# Redesigning a minibinder against a pentapeptide repeat protein

The target is a pentapeptide repeat-containing protein from an Actinomycetes bacterium.

Target sequence: MDSSIDLNGGQLASRDFSGADLSNADLSSSNLWRANLCEVDLSGANLCRAFLCEVDLTGANLSNADLSGADLWSANLTGANLSGATLTGANMSGSNLEGAILPHNFGKIDSWSAGAWPTTLWPEGYGPVS

Starting binder sequence: ESELEEFLKELKRALERAKEMFKGNGDEELLKEFEDFIYSKAEQVVKHNPNASEEEIEKFRKEVKEAVKEAIKEIKSQ

Structure prediction before any mutation:
Amino acid sequence: MDSSIDLNGGQLASRDFSGADLSNADLSSSNLWRANLCEVDLSGANLCRAFLCEVDLTGANLSNADLSGADLWSANLTGANLSGATLTGANMSGSNLEGAILPHNFGKIDSWSAGAWPTTLWPEGYGPVS
Amino acid sequence: ESELEEFLKELKRALERAKEMFKGNGDEELLKEFEDFIYSKAEQVVKHNPNASEEEIEKFRKEVKEAVKEAIKEIKSQ
């Protein structure tokens, strides 16, 4: 009945998916370097261990997505919806999270950006400081 | 630890992922774009560290260039 798009392990660098409906897609372990995912629907998608370095996720819907172990180094997540997303072990160094909606218990993300380049841009009230 | 040293640690982590993700890719233009991305980020770090000595900056640039070139060579050889 229900079929999900399966792009597991895909070679998708620089591809343009802007505005696409990729809800519940399997993009785990895919190479999405510099892909355009602007305003994409990735709700419930599997992005486990995906390579999302320098990806454009501006305004994307990532609600309930699994980003465990994903590499988001220098990604643009401006205004993205990450509510309910799983970010365990994700690398958010240098990403832009301004205006993003973050998961409820955000603060256990493995980030290399506190005082280092690339500098992560956190939404108000977030970041690696204590 | 200086921001230059922290960038080098993050770069090496990212290059290990890149070798895995671009394995066997012979797309010269794509790999050049990735290489240029790294150099651009490295120079931004240099600009954000005006108190770093010229010797420290030179060592940093050399280490960045060597790490990237080694990774690209390894990607192409697979």
């Amino acid at each position: 009945m229900d079929s999900s798009i399966d792009l597991n392990g895909g070679q998708l660098a620089s591809r343009d998916f802007s505005g696409a409906d990729l809800s519940n897609a399997d993009l785990s372990s895919s190479n999405l370097w510099r892909a355009n995912l602007c305003e994409v629907d990735l709700s419930g998608a599997n992005l486990c261990r995906a390579f999302l370095c320098e990806v454009d996720l501006t305004g994307a819907n990532l609600s309930n997505a699994d980003l465990s172990g994903a590499d988001l180094w220098s990604a643009n997540l401006t205004g993205a919806n990450l509510s309910g997303a799983t970010l365990t072990g994700a690398n958010m160094s240098g990403s832009n999270l301004e205006g993003a909606i973050l998961p409820h218990n955000f603060g256990k993300i493995d980030s290399w950006s506190a005082g280092a380049w690339p500098t992560t841009l956190w939404p108000e009230g977030y970041g690696p400081v204590s | 630890e200086s921001e230059l040293e922290e960038f080098l640690k993050e770069l090496k982590r990212a290059l290990e992922r890149a070798k895995e993700m671009f394995k066997g890719n012979g797309d010269e233009e794509l790999l050049k774009e990735f290489e240029d991305f790294i150099y651009s980020k490295a120079e931004q770090v240099v600009k954000h560290n005006p108190n770093a000595s010229e010797e420290e900056i030179e060592k940093f640039r050399k280490e960045v260039k060597e790490a990237v070139k080694e990774a690209i060579k390894e990607i192409k050889s697979q």

All structures and binding effects described here are computed predictions, not measurements.

## The aromatic face around target Trp33 and Trp73

Round 1 swaps the binder's Phe37 to Trp in helix 2, where the phenyl ring lies against target Trp33, Cys53, Glu54, Trp73 and Ser74. The swap is computed to be favorable and gives us the working design. The indole touches fewer residues but still spans both tryptophans and adds a hydrogen bond to target Glu54. That pairing of a broad ring with a donor probably explains the gain.

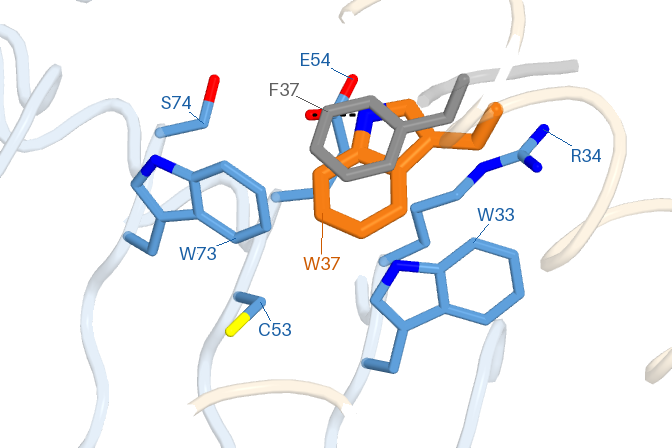
Phe37 to Trp near target Trp33, Glu54 and Trp73, with the old side chain gray, the new one orange and target residues blue. These views use one predicted model apiece and draw its polar contacts as dashes; the discussion ignores those that don't recur across predictions.

Round 2 combines Glu10 to Gln with Phe34 to Glu. In helix 1, Glu10 rests on target Trp73 and hydrogen-bonds to Asn91 and Ser93; in helix 2, Phe34 covers target Trp33 and Phe51. The pair is computed to be strongly unfavorable, and no reliable bound arrangement emerges. I suspect the carboxylate placed against two aromatic rings, although the swaps are not separated.

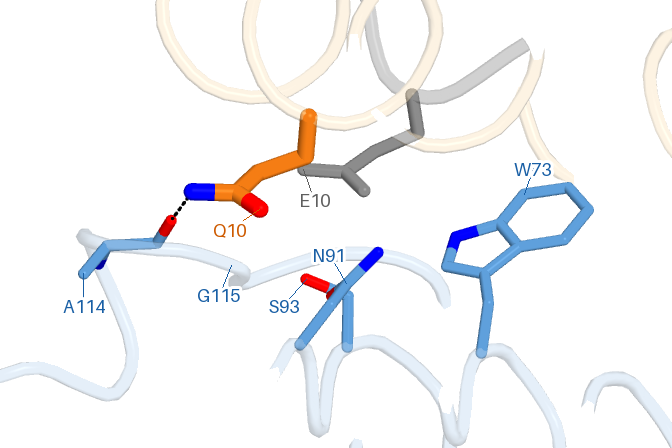
Glu10 to Gln beside target Trp73, Asn91 and Ser93.

In round 3, Arg13 goes to Asp and Arg17 to Lys, both in helix 1. Arg13 touches target Asn91 and hydrogen-bonds to the Gly89 backbone, while Arg17 lies on target Phe51 and bonds to the backbone of Arg49 and Gly69. The result is computed to be unfavorable. Asp13 makes no lasting contact, and Lys17 keeps Phe51 but trades its backbone bonds for a salt bridge to target Asp71. A single amine may be a poor substitute for guanidinium, which can reach several carbonyls at once.

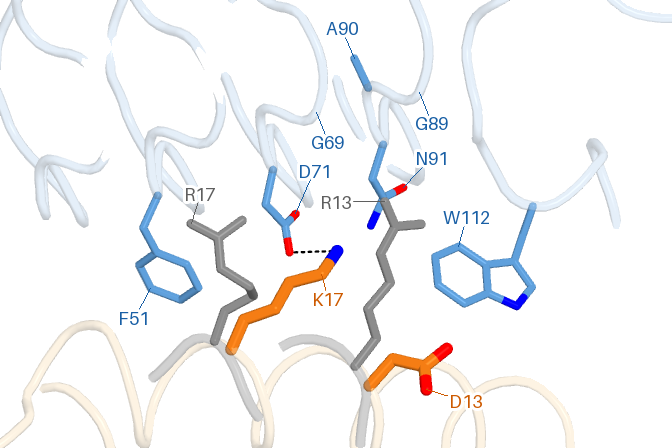
Arg17 to Lys and Arg13 to Asp, with target Phe51, Gly69, Asp71, Gly89 and Asn91.

Round 4 brings Phe7 to Pro, Arg13 to Leu, Phe22 to Tyr and Glu33 to Ala. Phe7 contacts target Trp73, Arg13 reaches Gly89 and Asn91, Phe22 sits against Asn31, Trp33 and Phe51, and the binder's Glu33 leans on the target's Trp33. Together they are computed to be very unfavorable, leaving the binder's placement uncertain. Proline inside helix 1 is an obvious suspect, since it lacks the amide hydrogen a helix needs, but any of the four could contribute.

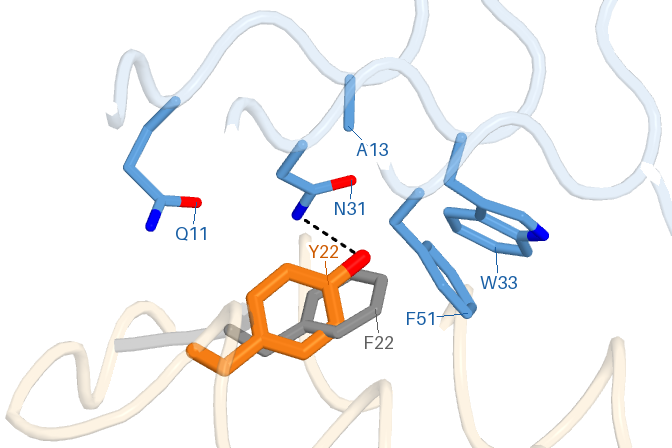
Phe22 to Tyr next to target Asn31, Trp33 and Phe51.

Round 5 tries Arg17 to Trp, Phe22 to Tyr and Phe34 to Tyr. All three old side chains touch target Phe51; the arginine also bonds to target backbone, and both phenylalanines touch Trp33. The computed effect is strongly unfavorable, with no trustworthy complex to inspect. Perhaps this cluster cannot accommodate extra bulk, or offers no partners for two new hydroxyls.

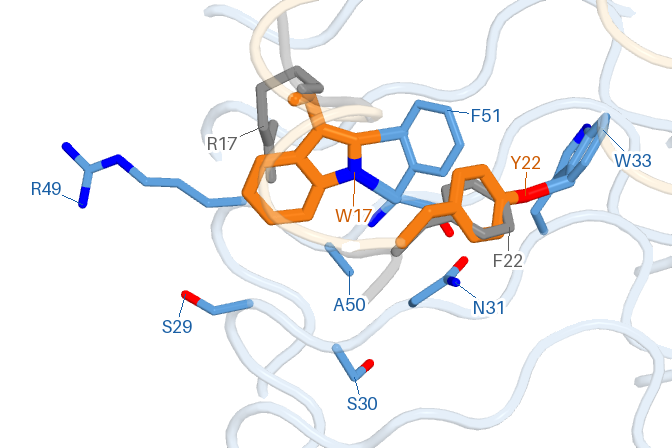
Arg17 to Trp and Phe22 to Tyr around target Asn31, Trp33, Arg49 and Phe51.

Round 6 changes Leu11 to Gln, Arg13 to Gln and Gln44 to Leu. Leu11 only grazes target Trp73, Arg13 meets Gly89 and Asn91, and Gln44 in helix 2 rests on Trp117. This set is computed to be unfavorable. Leu44 stays on Trp117, but neither new glutamine holds a contact. The binder's Glu10 and Ala14 also come off Trp73, and Glu10 loses its bond to target Asn91, suggesting that this stretch of helix 1 seats less well.

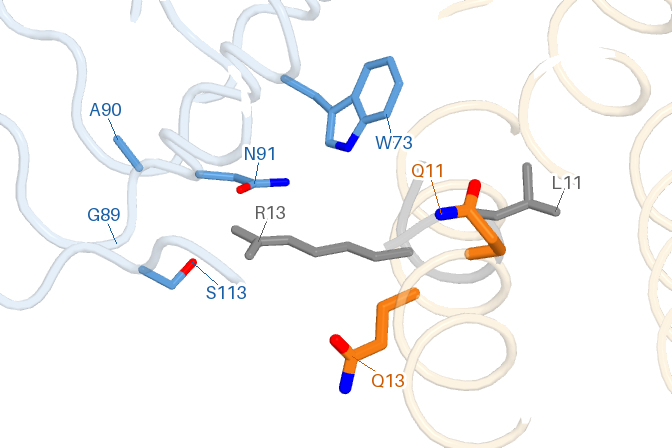
Arg13 to Gln and Leu11 to Gln near target Trp73, Gly89 and Asn91.

Round 7 takes Phe7 to Ile, Glu33 to Gly and Phe34 to Lys. These binder residues touch, respectively, target Trp73, Trp33, and both Trp33 and Phe51. The combination is computed to be highly unfavorable, and the binder finds no dependable position. Glycine tends to weaken helices and lysine brings charge into an aromatic cluster, so the part of helix 2 facing Trp33 may suffer twice.

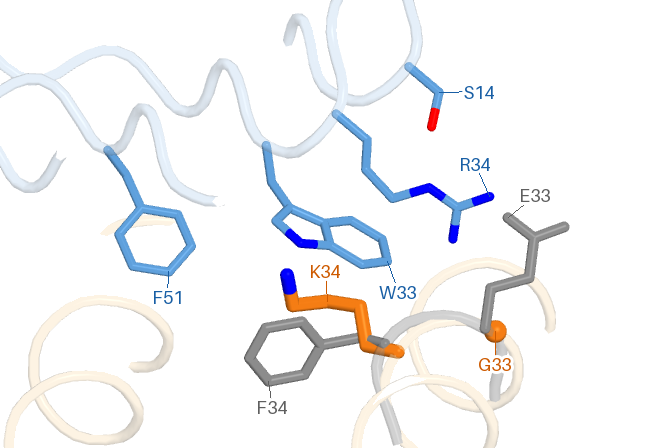
Phe34 to Lys and Glu33 to Gly, laid onto the earlier design's pose beside target Trp33, Arg34 and Phe51.

Round 8 is a single swap, Phe22 to His, at the end of helix 1, where the ring meets target Asn31, Trp33 and Phe51. It is computed to be strongly unfavorable, enough by itself to leave the binding mode unresolved. Histidine is smaller and more polar, so I infer that this site needs a full nonpolar ring. That would also fit both rounds containing Tyr22.

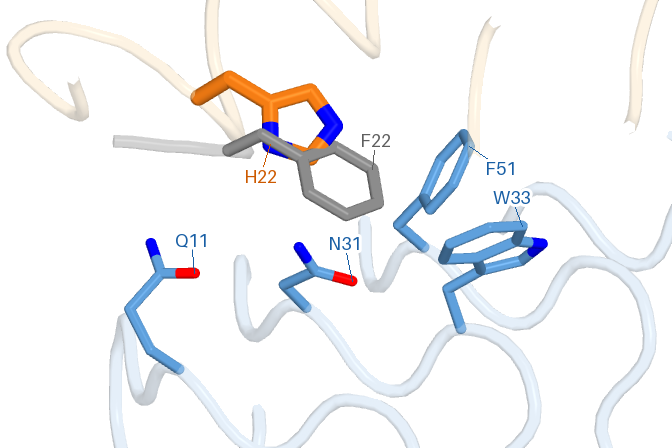
Phe22 to His among target Gln11, Asn31, Trp33 and Phe51.

## Helix 1 over target Phe51, Cys53 and Trp73

Round 9 makes four swaps: Ala14 to Leu, Arg17 to Asn, Phe34 to Gly and Val45 to Arg. Ala14 touches target Trp73, Arg17 holds the Arg49 and Gly69 backbone and lies on Phe51, Phe34 covers Trp33 and Phe51, and Val45 meets Trp117. The outcome is computed to be very unfavorable. Leu14 extends to target Phe51 and Cys53, and Arg45 keeps Trp117. However, Asn17 makes neither backbone bond, Gly34 hardly reaches Trp33, and the binder's Glu10 loses contacts. Those losses probably outweigh anything the leucine adds.

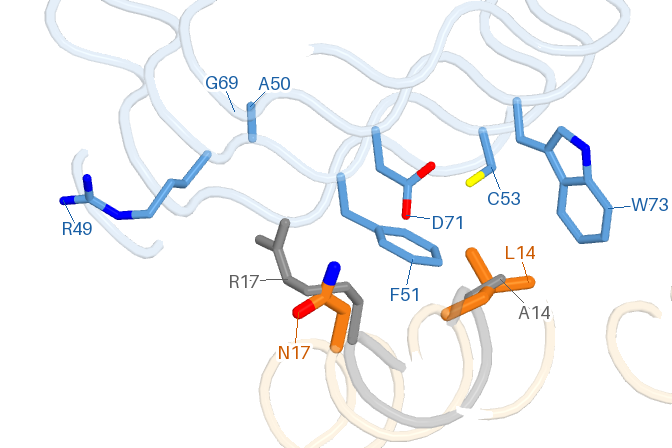
Arg17 to Asn and Ala14 to Leu, with target Arg49, Phe51, Cys53, Gly69 and Trp73.

Round 10 introduces Glu3 to Phe, Ala14 to Ser and Leu30 to Met. Glu3 rests on target Trp117, Ala14 on Trp73, and Leu30 on Ala13 and Trp33. These are computed to be unfavorable. Phe3 shifts to target Gly115, Ser14 adds a hydrogen bond to Asp71, and Met30 keeps the leucine's partners. The contacts do not readily explain the decline, though burying a hydroxyl beside Trp73 may cost more than its bond returns.

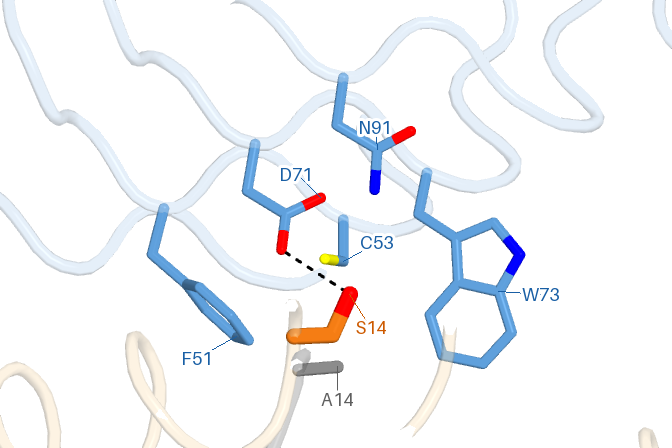
Ala14 to Ser beside target Phe51, Asp71 and Trp73.

Round 11 pairs Glu10 to Gln with Ala14 to Val. Both old residues touch target Trp73, and Glu10 also hydrogen-bonds to Asn91 and Ser93. The pair is computed to be favorable, and both swaps enter the working design. Gln10 keeps Trp73 and the Asn91 bond, while Val14 reaches target Phe51 and Cys53 as well as Trp73. Filling that hollow is a plausible source of the gain, though removing a charge may also help. With Gln10 tolerated here, Glu34 looks the likelier cause of round 2's result.

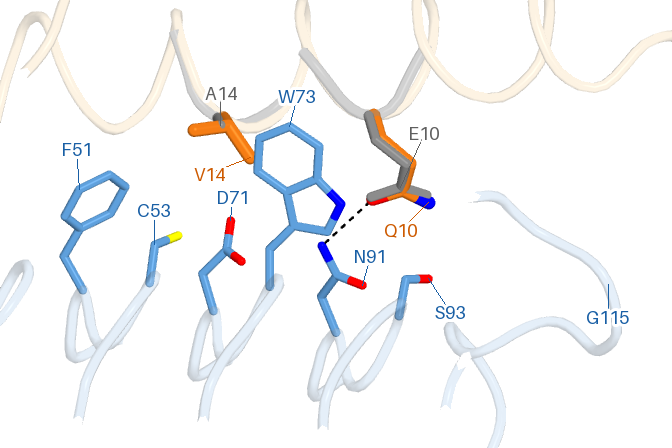
Glu10 to Gln and Ala14 to Val, with target Phe51, Cys53, Trp73, Asn91 and Ser93.

## The Trp117 edge and the Glu54 contact

Round 12 swaps Val45 to Ala, in helix 2 against target Trp117. The change is computed to be roughly neutral and is not kept. Alanine still touches the indole, and some contacts around target Trp73 and Asn91 rearrange. Apparently one methyl group is enough here.

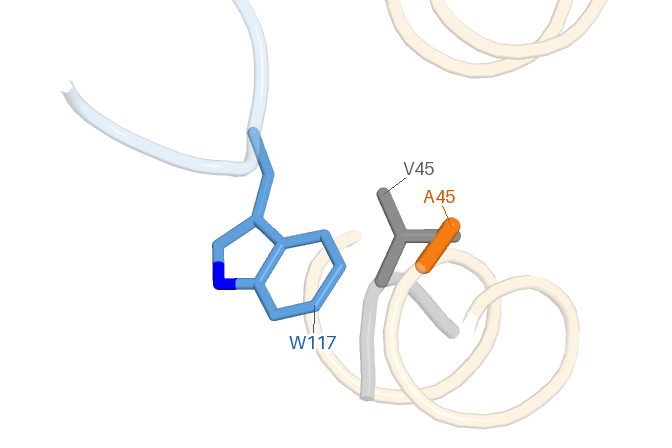
Val45 to Ala against target Trp117.

Round 13 changes Lys23 to His and Trp37 to Tyr. Lys23, in the loop between the helices, has no persistent partner; Trp37 touches target Trp33, Cys53 and Trp73 and hydrogen-bonds to Glu54. The effect is computed to be unfavorable. His23 picks up target Gln11, and Tyr37 keeps Trp33 and the Glu54 bond but loses Cys53 and Trp73. This suggests that the bond is not sufficient, and that the indole's reach matters too.

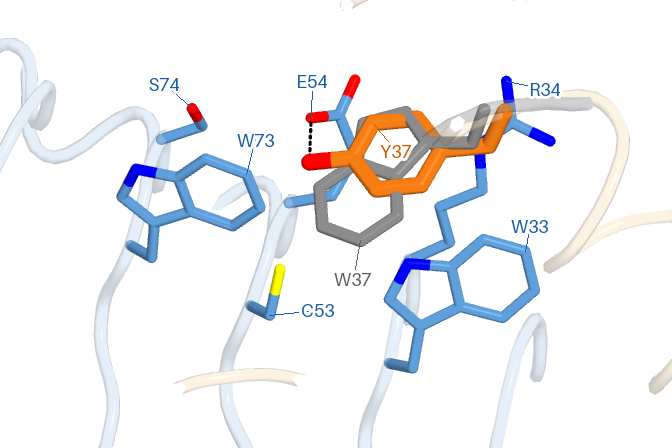
Trp37 to Tyr among target Trp33, Cys53, Glu54 and Trp73.

Round 14 tests Glu3 to Met and Arg13 to Asp, which at this point touch target Trp117 and Asn91, respectively. The computed outcome is essentially unchanged, and the working design stands. Met3 stays on Trp117, while Asp13 again has no stable contact. Unless the swaps offset each other, Arg13 is dispensable, which points toward Lys17 as the cost in round 3.

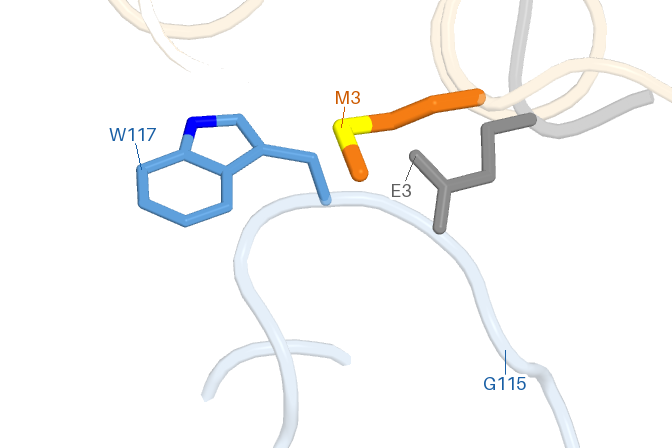
Glu3 to Met beside target Gly115 and Trp117.

Round 15 combines Glu3 to Arg, Asn25 to Glu and Val45 to Ala. Glu3 and Val45 both touch target Trp117, and Asn25 in the binder's loop hydrogen-bonds to target Gln11. This trio is computed to be favorable, and all three are carried forward. Arg3 hydrogen-bonds to the target's Gly115 backbone, Glu25 merely brushes Gln11, and Ala45 keeps Trp117. The binder's Phe7 also gains target Pro118. Since Ala45 alone was neutral, Arg3 securing the start of helix 1 is my preferred explanation, though it is not isolated.

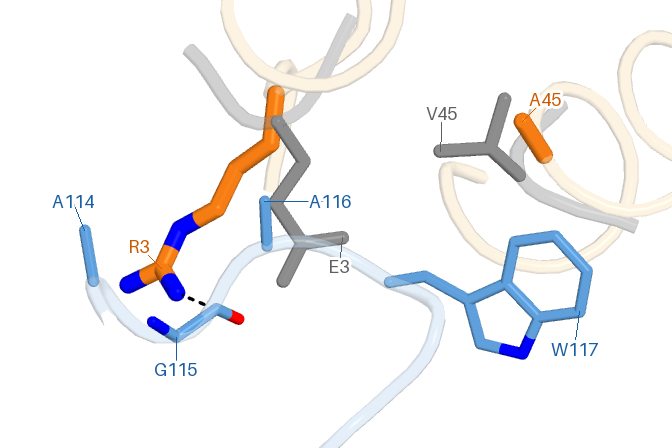
Glu3 to Arg and Val45 to Ala near target Gly115, Ala116 and Trp117.

## Along helix 1, between target Asn91 and Asn31

Round 16 takes Gln10 to Met, Phe22 to Leu and Lys23 to Tyr. Gln10 hydrogen-bonds to target Asn91, Phe22 lies on Asn31 and Trp33, and the Lys23 backbone now bonds to Gln11. The set is computed to be strongly unfavorable. Met10 touches target Trp73 and Trp112 but loses the bond, Tyr23 makes no steady contact, and Leu22 leaves Trp33, only skimming Gln11 and Asn31. Given round 8, losing the Phe22 ring probably accounts for much of this.

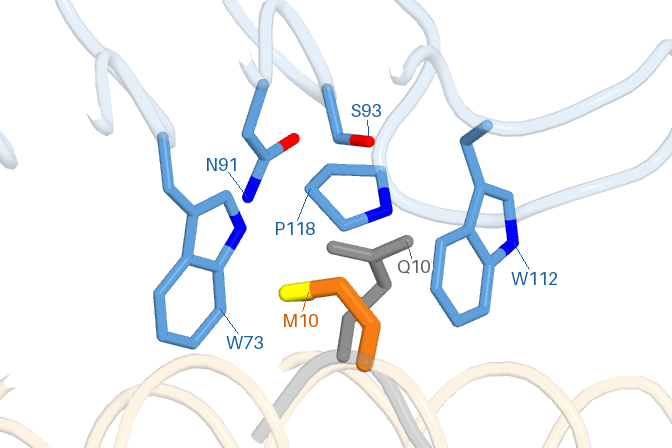
Gln10 to Met with target Trp73, Asn91 and Trp112.

Round 17 brings Glu6 to Ser, Arg13 to Tyr, Met21 to Ala and Glu29 to Asp. Glu6 touches target Ala116, and Arg13 meets Gly89 and Asn91. Met21 lies on target Ser29, Asn31 and Phe51, with a backbone bond to Asn31, while the binder's Glu29 has no regular partner. The four are computed to be favorable and join the working design. Ser6 and Asp29 hold no contacts, and Tyr13 rests on Asn91. Ala21 gives up Ser29 but adds a backbone bond to target Gln11, and the binder's Ala18 now reaches Phe51. The smaller side chain may let helix 1 settle closer, but the credit cannot be divided.

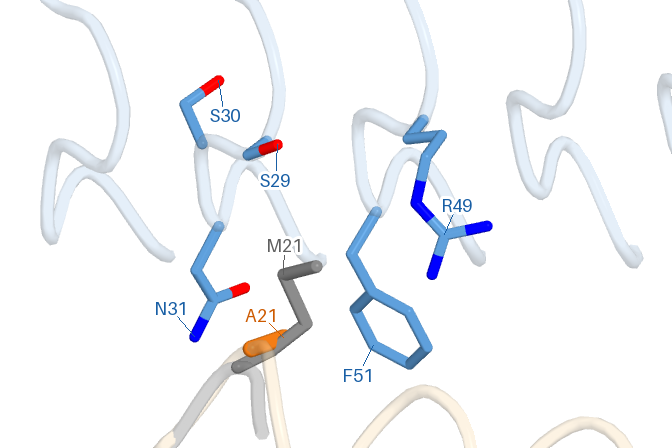
Met21 to Ala beside target Ser29, Asn31 and Phe51.

Round 18 swaps Val14 to Tyr and His48 to Met. Val14 sits among target Phe51, Cys53 and Trp73, and His48 in helix 2 touches Trp117. The pair is computed to be highly unfavorable. Met48 keeps Trp117, whereas Tyr14 exchanges Phe51 for Asp71. Farther away, the binder's Arg3, Phe7 and Lys41 lose their contacts with target Gly115, Pro118 and Trp73, respectively. Tyrosine probably overfills the hollow and levers the binder outward.

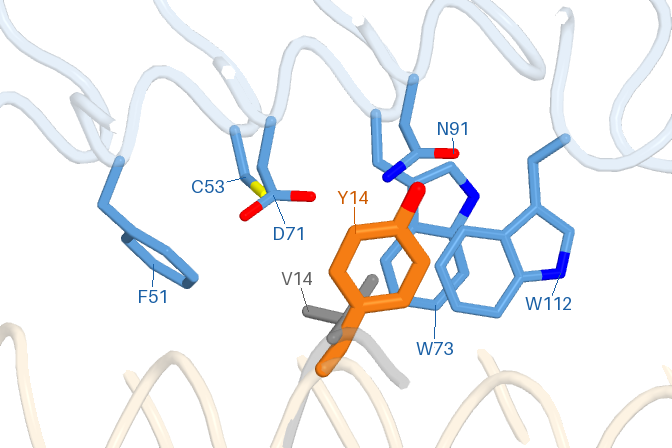
Val14 to Tyr among target Phe51, Cys53, Asp71 and Trp73.

Round 19 changes Arg17 to Tyr, Ala21 to Met and Lys41 to Arg. Arg17 lies on target Phe51 and bonds to the Arg49 and Gly69 backbone, despite Arg49's like charge. Ala21 meets target Gln11, Asn31 and Phe51, and Lys41 touches Trp73 and bonds to Ser74. The result is computed to be very unfavorable. Tyr17 keeps the Gly69 bond but not the one to Arg49, Met21 loses Gln11, and Arg41 leaves Trp73. The binder's Ala18 also comes off Phe51. Earlier working designs tolerated Met21, so I suspect mainly the loss of Arg17.

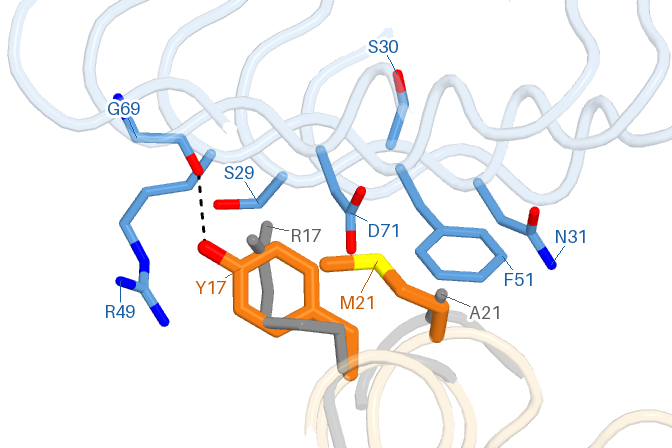
Arg17 to Tyr and Ala21 to Met, with target Asn31, Arg49, Phe51 and Gly69.

## What the target wants

The best design overall comes from round 17. It is predicted to bind much better than the start, with a confidently modelled interface, and carries the swaps to Arg3, Ser6, Gln10, Tyr13, Val14, Ala21, Glu25, Asp29, Trp37 and Ala45.

Final binder sequence: ESRLESFLKQLKYVLERAKEAFKGEGDEDLLKEFEDWIYSKAEQAVKHNPNASEEEIEKFRKEVKEAVKEAIKEIKSQ

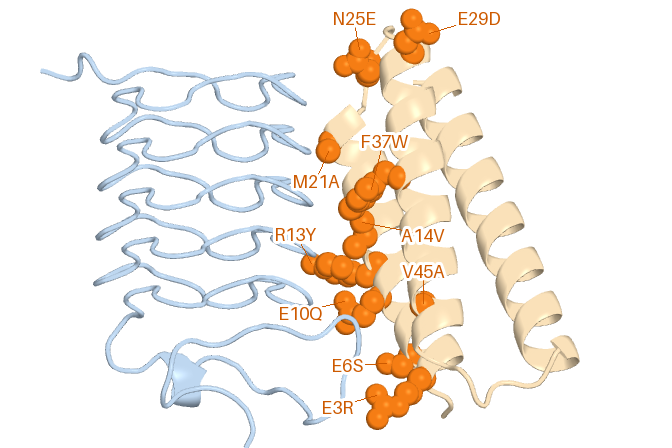
The final complex, with the target pale blue, the binder pale orange and side chains that differ from the start as orange spheres.

The predictions favor a binder that covers the target's exposed Trp33, Phe51 and Trp73 with closely fitted nonpolar groups. On the binder, that means Phe22, a Trp37 that spans both tryptophans while bonding to target Glu54, and a compact hydrophobic residue such as valine at 14. Phe7 and Phe34 also look worth keeping, although neither was changed alone.

Around that core, the predictions favor hydrogen bonds to target backbone, from the binder's Arg17 to Arg49 and Gly69, and probably from Arg3 to Gly115. Alanine suits binder position 21 and suffices at 45, and position 13 appears fairly permissive.

They disfavor histidine at binder position 22 most directly. On the evidence of combined swaps, also avoid other replacements for Phe22 or Arg17, charge or lost bulk at 34, a large ring at 14, and proline or glycine within the contacting helices.